User: The target is a STAS domain-containing protein from Methanobacteriaceae.

Target sequence: MEITKNYNEKELTLNIEGRIDTITSQELDKEIQDEMGNFDSLTLDFSDVEYISSAGLRVLISTQKKLKADDIPFVITNVNDTIGEIFRMSGFDKILKIE

Starting nanobody, numbered sequentially: QVQLVESGGGVVQPGRSLRLSCAASGFTLIDTLMGWYRQAPGKQRELVASILGPDAITNYADSVKGRFTISRDNSKNTMYLQMNSLKPEDTAVYYCATAIFDGEASKGYTHWGQGTQVTVSS

Modelled complex:
């Protein structure tokens, strides 16, 4: 799994490539936590994400809860059809902003 | 082979309770996404409730919040839906479904049960 960070002023975009599994979801969580306090908005670009595990979904939900508490916008973009179906099946598409 | 079997449906009066069961075989529940869905006549299938992973993170449709509770018993490999304060609009076929995370293709591993009828009428 590869993560590329791009700031536009205080807008952070993380471009994620590969698989978000039990191990790499911890890496994603760490990257987000390391930037906490440095951004006013967060975007996760899923254009190159092939797979997400239950652990990965839990990181997204935890991140949403934390950022919502601070009124920080959080968006996930470019989700493929397979991952999009998982979000819809769980109802998490009503909690997460997916574009 | 993955199988999901729903049970516990029936005909009940408004205000009563039912408990649905979803017995699973061919996989273990603890690290999955599972859910209850319902389809009323002439309507699209809709999510009722879902439960995710070891932490048992739950999500509910607004129409059932406070009345329905999703749960699971990992020792029996069974998911439940406790339905309290039932209303006529809860009448539907209820399905359980799962996405099994195997690392290759999440969409290709979505499995559905056959459904159990719940009818709420006076």
């Amino acid at each position: 799994m590869e993560i590329t960070k791009n700031y536009n002023e205080k807008e952070l975009t993380l471009n994620i490539e590969g698989r978000i599994d039990t191990i790499t979801s911890q890496e994603l969580d760490k990257e987000i936590q390391d930037e906490m306090g440095n951004f006013d908005s967060l975007t996760l670009d899923f254009s190159d994400v092939e797979y997400i595990s239950s652990a990965g979904l839990r990181v997204l939900i935890s991140t949403q809860k934390k950022l919502k508490a601070d009124d920080i916008p959080f968006v996930i973009t470019n989700v493929n059809d397979t991952i999009g179906e998982i979000f819809r099946m769980s109802g998490f598409d009503k909690i997460l902003k997916i574009e | 082979q993955v199988q999901l079997v729903e049970s516990g449906g029936g005909v009940v009066q408004p205000g009563r309770s039912l408990r649905l069961s979803c017995a699973a075989s061919g996989f273990t529940l603890i690290d999955t996404l599972m859910g209850w869905y319902r389809q009323a006549p002439g309507k699209q299938r809709e999510l009722v409730a879902s439960i995710l992973g070891p932490d048992a993170i739950t999500n509910y449709a607004d129409s059932v919040k406070g009345r329905f509770t999703i749960s699971r018993d990992n020792s029996k490999n069974t998911m439940y839906l406790q339905m309290n304060s039932l209303k006529p609009e809860d009448t539907a076929v209820y399905y359980c479904a799962t996405a099994i995370f195997d690392g290759e293709a999440s969409k290709g591993y979505t499995h559905w049960g056959q459904g159990t009828q719940v009818t709420v009428s006076s």

All structures and binding outcomes here are computed, not measured.

What happens on changing the binder's proline 54 to asparagine?

Advisor: Pro54, in CDR2, only grazes target Arg58. The variant ranks about the same, so the parent sequence, the best so far, stays. Asn54 is just as peripheral, which probably explains the tolerance.

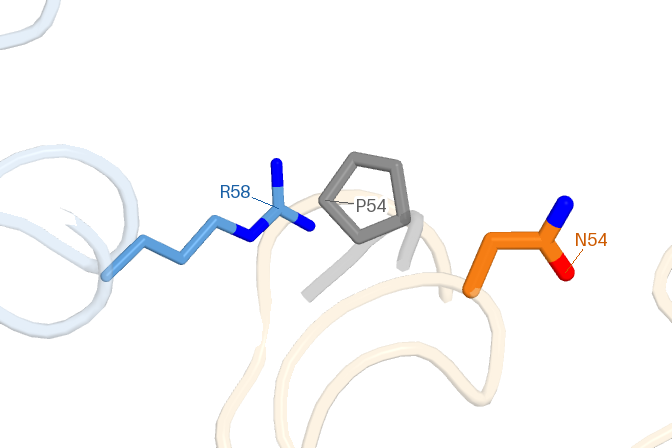
Proline 54 to asparagine near target Arg58, with the old side chain gray, the new one orange and the target blue. Here and below, any dashes link polar atoms that lie close in one sampled model; some don't hold up in repeat predictions, and the text doesn't count them.

User: What about serine 50 to glutamine with threonine 110 to tyrosine?

Advisor: Ser50 in CDR2 sits against target Ser90 and hydrogen-bonds to its backbone, while Thr110 in CDR3 rests on target Met89. Computed binding drops sharply, and the pair is discarded. No reliable pose emerges. Either larger side chain might crowd the interface.

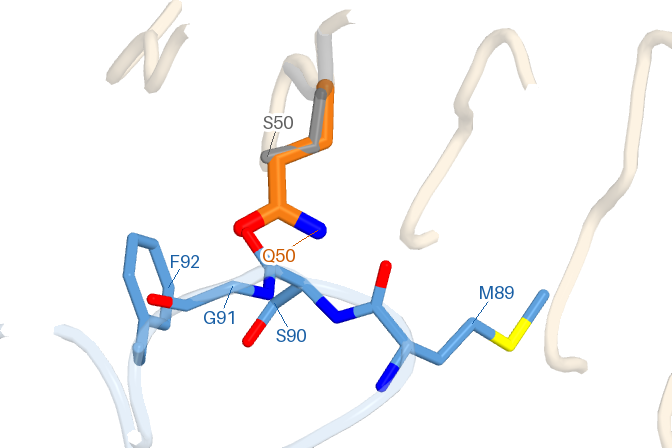
Serine 50 to glutamine, overlaid on the parent's pose, near target Met89, Ser90, Gly91 and Phe92.

User: And aspartate 31 to glutamate?

Advisor: In CDR1, Asp31 hydrogen-bonds to target Ser54 and forms a salt bridge with target Arg58. Predicted binding holds level, and the parent sequence stays. Glu31 bonds to Ser54 through its own backbone and lacks the salt bridge, suggesting that the bridge adds little.

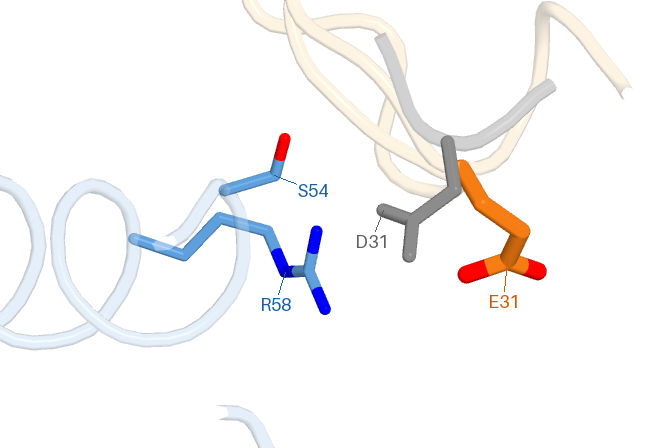
Aspartate 31 to glutamate beside target Ser54 and Arg58.

User: How does threonine 110 to arginine fare?

Advisor: Thr110 lies against target Met89. The ranking hardly moves, so threonine remains. Arg110 finds no lasting partner, and several contacts shift elsewhere. The threonine's contact therefore looks dispensable.

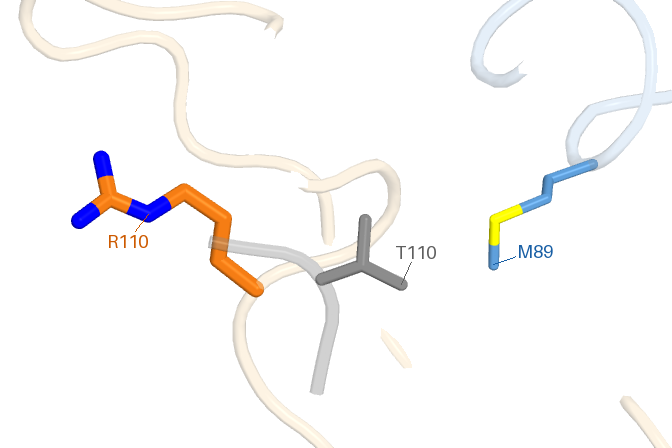
Threonine 110 to arginine beside target Met89.

User: Take isoleucine 57 to valine with glycine 103 to leucine.

Advisor: Ile57 in CDR2 leans on target Arg58, while Gly103 in CDR3 has no consistent contact. This variant ranks worse and is set aside. Its pose is too uncertain for contacts to explain the loss or single out either mutation.

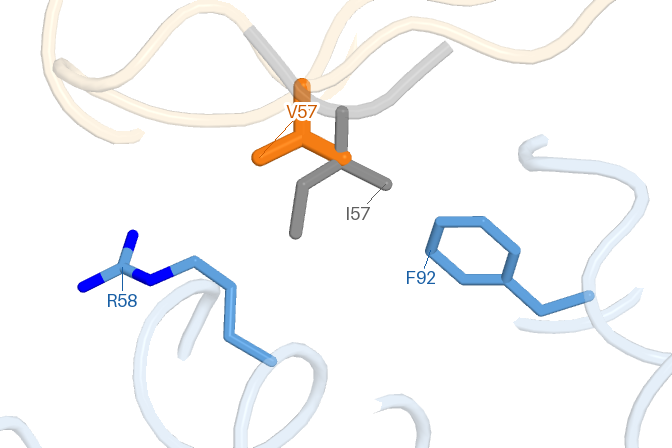
Isoleucine 57 to valine near target Arg58 and Phe92.

User: What of isoleucine 57 to phenylalanine with lysine 107 to threonine?

Advisor: Ile57 contacts target Arg58, and Lys107 in CDR3 brushes target Thr82. Computed binding is essentially unchanged, and neither mutation is kept. Phe57 spreads over target Arg58, Ile61 and Phe92, and Thr107 settles against Thr82. Losses elsewhere, including binder Leu33's contact with target Met89, may offset these gains.

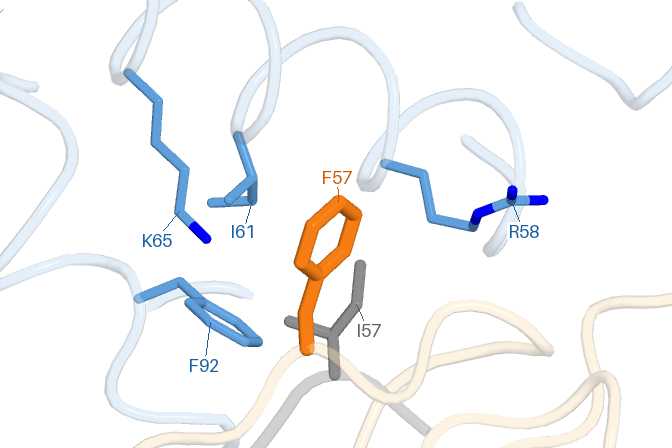
Isoleucine 57 to phenylalanine among target Arg58, Ile61, Lys65 and Phe92.

User: And glycine 103 to aspartate?

Advisor: Gly103 has no stable partner on the target. The modelled interface improves, and this becomes the parent sequence. Asp103 hydrogen-bonds to target Tyr51 and to both the side chain and backbone of target Thr22, while its own backbone bonds to target Arg19. These bonds to the target's loops apparently outweigh the cost of lying against the like-charged target Asp21.

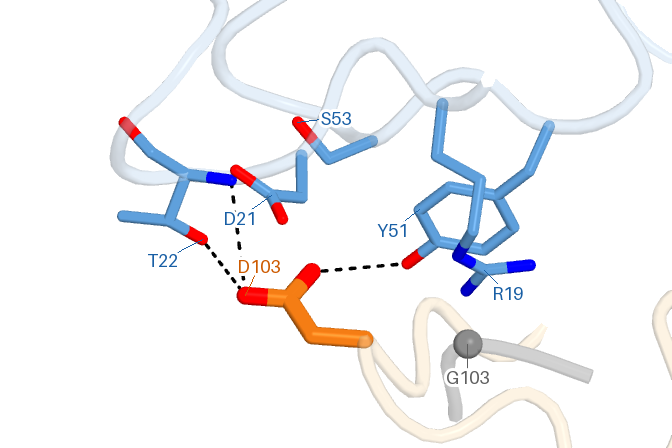
Glycine 103 to aspartate among target Arg19, Asp21, Thr22 and Tyr51.

User: What comes of serine 106 to glycine with glycine 108 to serine?

Advisor: Neither CDR3 residue touches the target consistently. The variant ranks far better, and both mutations are carried forward. Gly106 only skims target Arg19, Glu50 and Tyr51, and Ser108 skims target Tyr51, Thr82 and Ile86. Nearby, binder Phe101 gains contact with Tyr51, and binder Glu104 replaces Asp103 in making a backbone hydrogen bond to Arg19. Glycine permits unusual backbone angles, so moving it may let the loop fit better, though neither mutation can be credited alone.

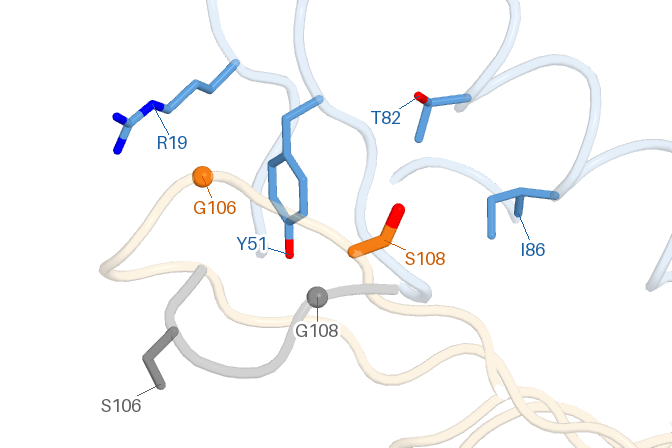
Serine 106 to glycine and glycine 108 to serine near target Arg19, Tyr51, Thr82 and Ile86, with the old binder overlaid on the new pose.

User: How about alanine 99 to isoleucine?

Advisor: Ala99 in CDR3 touches target Met89. Computed binding goes up, and the mutation joins the parent sequence. Ile99 reaches both Ile86 and Met89 on the target helix, and binder Trp112 now meets Met89 too. The larger branched side chain probably fills hydrophobic space that alanine leaves open.

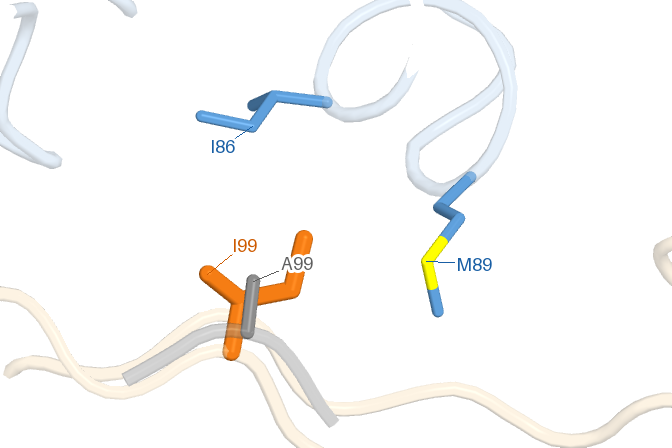
Alanine 99 to isoleucine beside target Ile86 and Met89.

User: Consider aspartate 31 to proline with serine 50 to asparagine.

Advisor: Asp31 engages target Ser54 and Arg58, and Ser50 bonds to the backbone of target Ser90. The modelled interface deteriorates, so both are retained. Pro31 only grazes Ser54. Asn50 bonds to the backbone of target Met89 and Ser90, but binder Asn59 loses its hold on target Gly91. Either proline's rigidity or asparagine's extra size could be responsible.

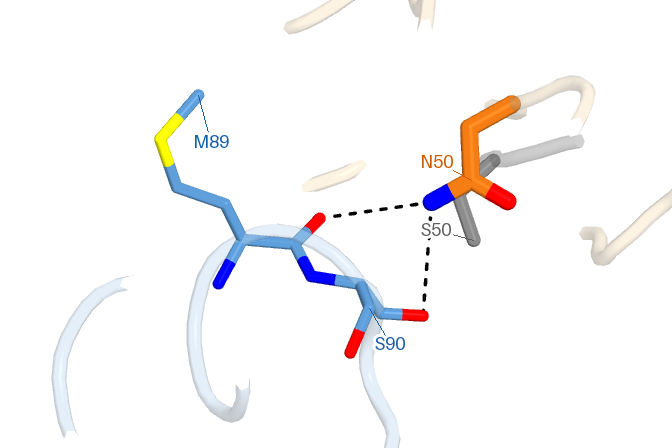
Serine 50 to asparagine beside target Met89 and Ser90.

User: What does aspartate 103 to glutamate do?

Advisor: Asp103 hydrogen-bonds to target Thr22 and Tyr51, next to target Asp21. The mutation is expected to reduce affinity and is dropped. Glu103 still bonds to Thr22 and touches Tyr51, but both it and binder Asp102 lose their hydrogen bonds to that tyrosine. With the charge unchanged, the extra methylene probably upsets the geometry.

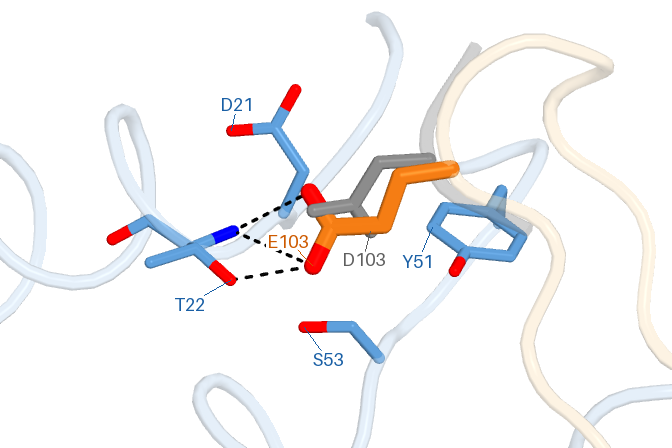
Aspartate 103 to glutamate among target Asp21, Thr22, Tyr51 and Ser53.

User: And proline 54 to arginine with tyrosine 109 to threonine?

Advisor: Pro54 brushes target Arg58, and Tyr109 in CDR3 has no persistent contact. The variant ranks level with the parent sequence, which stays. Neither replacement engages the target any further, so both positions seem marginal. Binder Asp31 loses its hydrogen bond and salt bridge at no evident cost.

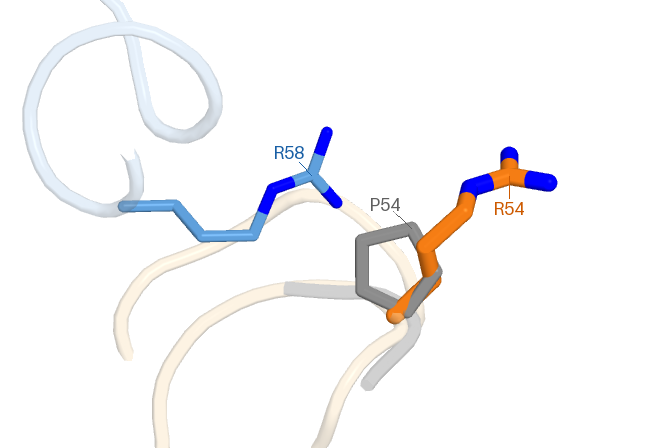
Proline 54 to arginine near target Arg58.

User: How about leucine 33 to tyrosine with glycine 53 to tyrosine?

Advisor: Leu33 in CDR1 nestles against target Met89 and Ser90, while Gly53 in CDR2 just reaches target Arg58. Computed binding falls steeply, and the pair is rejected. Tyr33 only skims Met89, Tyr53 only skims target Ser54, and binder Asp31 and Ser50 lose contacts. One or both rings may be too bulky to let the surfaces close.

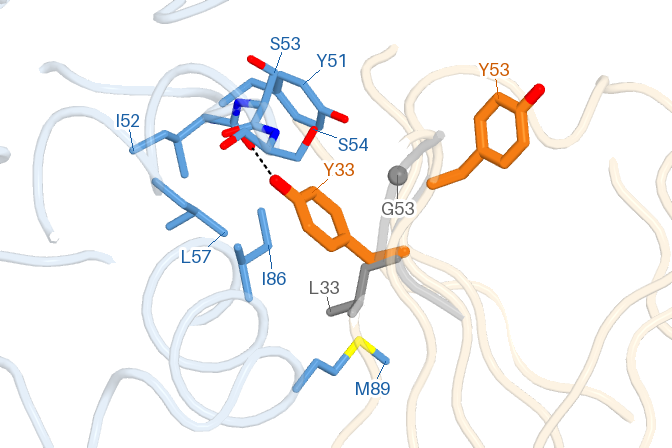
Leucine 33 to tyrosine and glycine 53 to tyrosine near target Ser54, Leu57, Ile86 and Met89, with the old binder overlaid on the new pose.

User: What about aspartate 55 to threonine?

Advisor: Asp55 in CDR2 lies against target Arg58 and forms a salt bridge with it. Predicted affinity is about the same, leaving the parent sequence in place. Thr55 keeps the contact without the charge. A new hydrogen bond from binder Gly53's backbone to Arg58 may compensate.

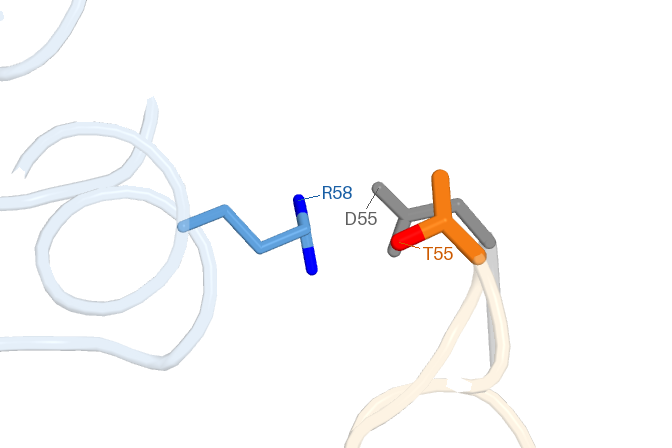
Aspartate 55 to threonine beside target Arg58.

User: And aspartate 55 to isoleucine?

Advisor: This replaces the same salt-bridge partner of target Arg58. Again the ranking holds, and aspartate stays. Ile55 hardly reaches Arg58, and the backbone bond from binder Gly53 appears here too. Position 55 apparently needs neither charge nor polarity.

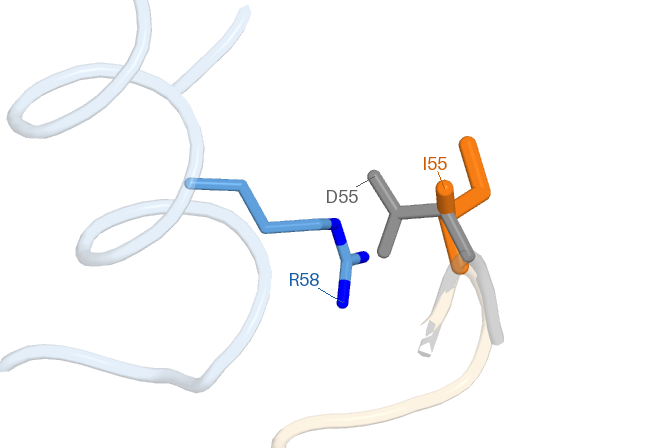
Aspartate 55 to isoleucine beside target Arg58.

User: What does proline 54 to arginine do alone?

Advisor: Pro54 makes only glancing contact with target Arg58. Computed binding stays level, and the mutation is not adopted. Arg54 has no steady partner, and binder Asp31 loses its salt bridge to Arg58, again suggesting that this part of the interface is forgiving.

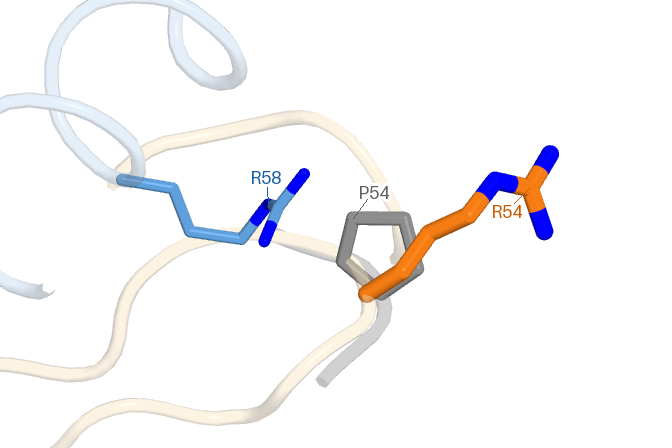
Proline 54 to arginine near target Arg58.

User: And aspartate 31 to glutamate with isoleucine 99 to leucine?

Advisor: Asp31 bonds to target Ser54 and Arg58, while Ile99 covers target Ile86 and Met89. The variant ranks worse and is not kept. Glu31 makes only a backbone bond to Ser54. Leu99 still touches Ile86, but both it and binder Trp112 lose Met89. Since Glu31 alone is neutral in an earlier parent sequence, leucine's different branching is the likelier cause.

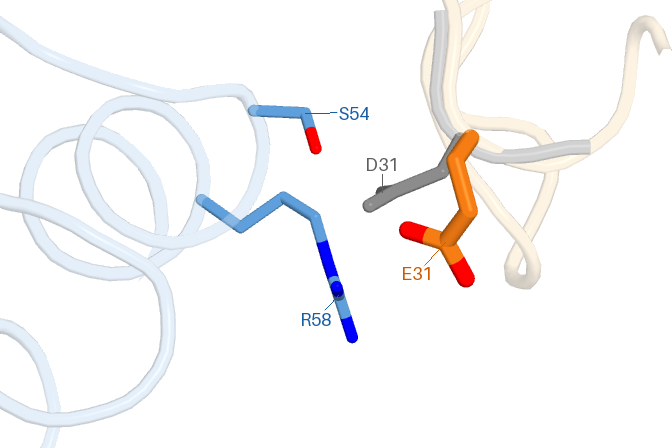
Aspartate 31 to glutamate beside target Ser54 and Arg58.

User: Which sequence ranks best overall, and what does this target want?

Advisor: The best combines alanine 99 to isoleucine, glycine 103 to aspartate, serine 106 to glycine and glycine 108 to serine. It ranks far above the start, with a confidently predicted interface.

Its sequence: QVQLVESGGGVVQPGRSLRLSCAASGFTLIDTLMGWYRQAPGKQRELVASILGPDAITNYADSVKGRFTISRDNSKNTMYLQMNSLKPEDTAVYYCATIIFDDEAGKSYTHWGQGTQVTVSS

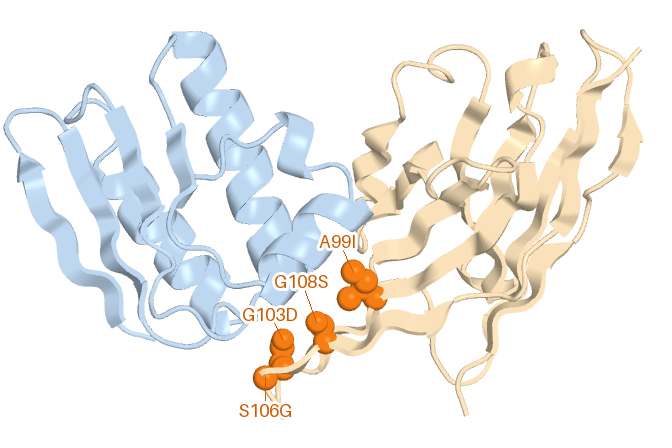
The whole complex, with the target pale blue, the binder pale orange and side chains that differ from the start as orange spheres.

The predictions favor closely fitted hydrophobic cover for target Ile86 and Met89. Isoleucine suits binder position 99 better than alanine and probably leucine, with binder Leu33, Tyr37 and Trp112 also surrounding Met89. The binder's small polar Ser50 and Asn59 bond to the target backbone at Ser90 and Gly91. Binder Leu52 and Phe101 cover the area around target Ser54 and Leu57, though no variant tests them.

At target Thr22 and Tyr51, the predictions favor a short hydrogen-bond acceptor, Asp103, in a CDR3 that carries Gly106 and Ser108 together. Binder positions 54 and 55 tolerate varied side chains, and each salt bridge to target Arg58 seems individually dispensable.

The models argue against lengthening Asp103 to glutamate. They also caution against leucine at binder position 103 and added bulk at 33, 50 and 53, although that evidence comes only from paired mutations.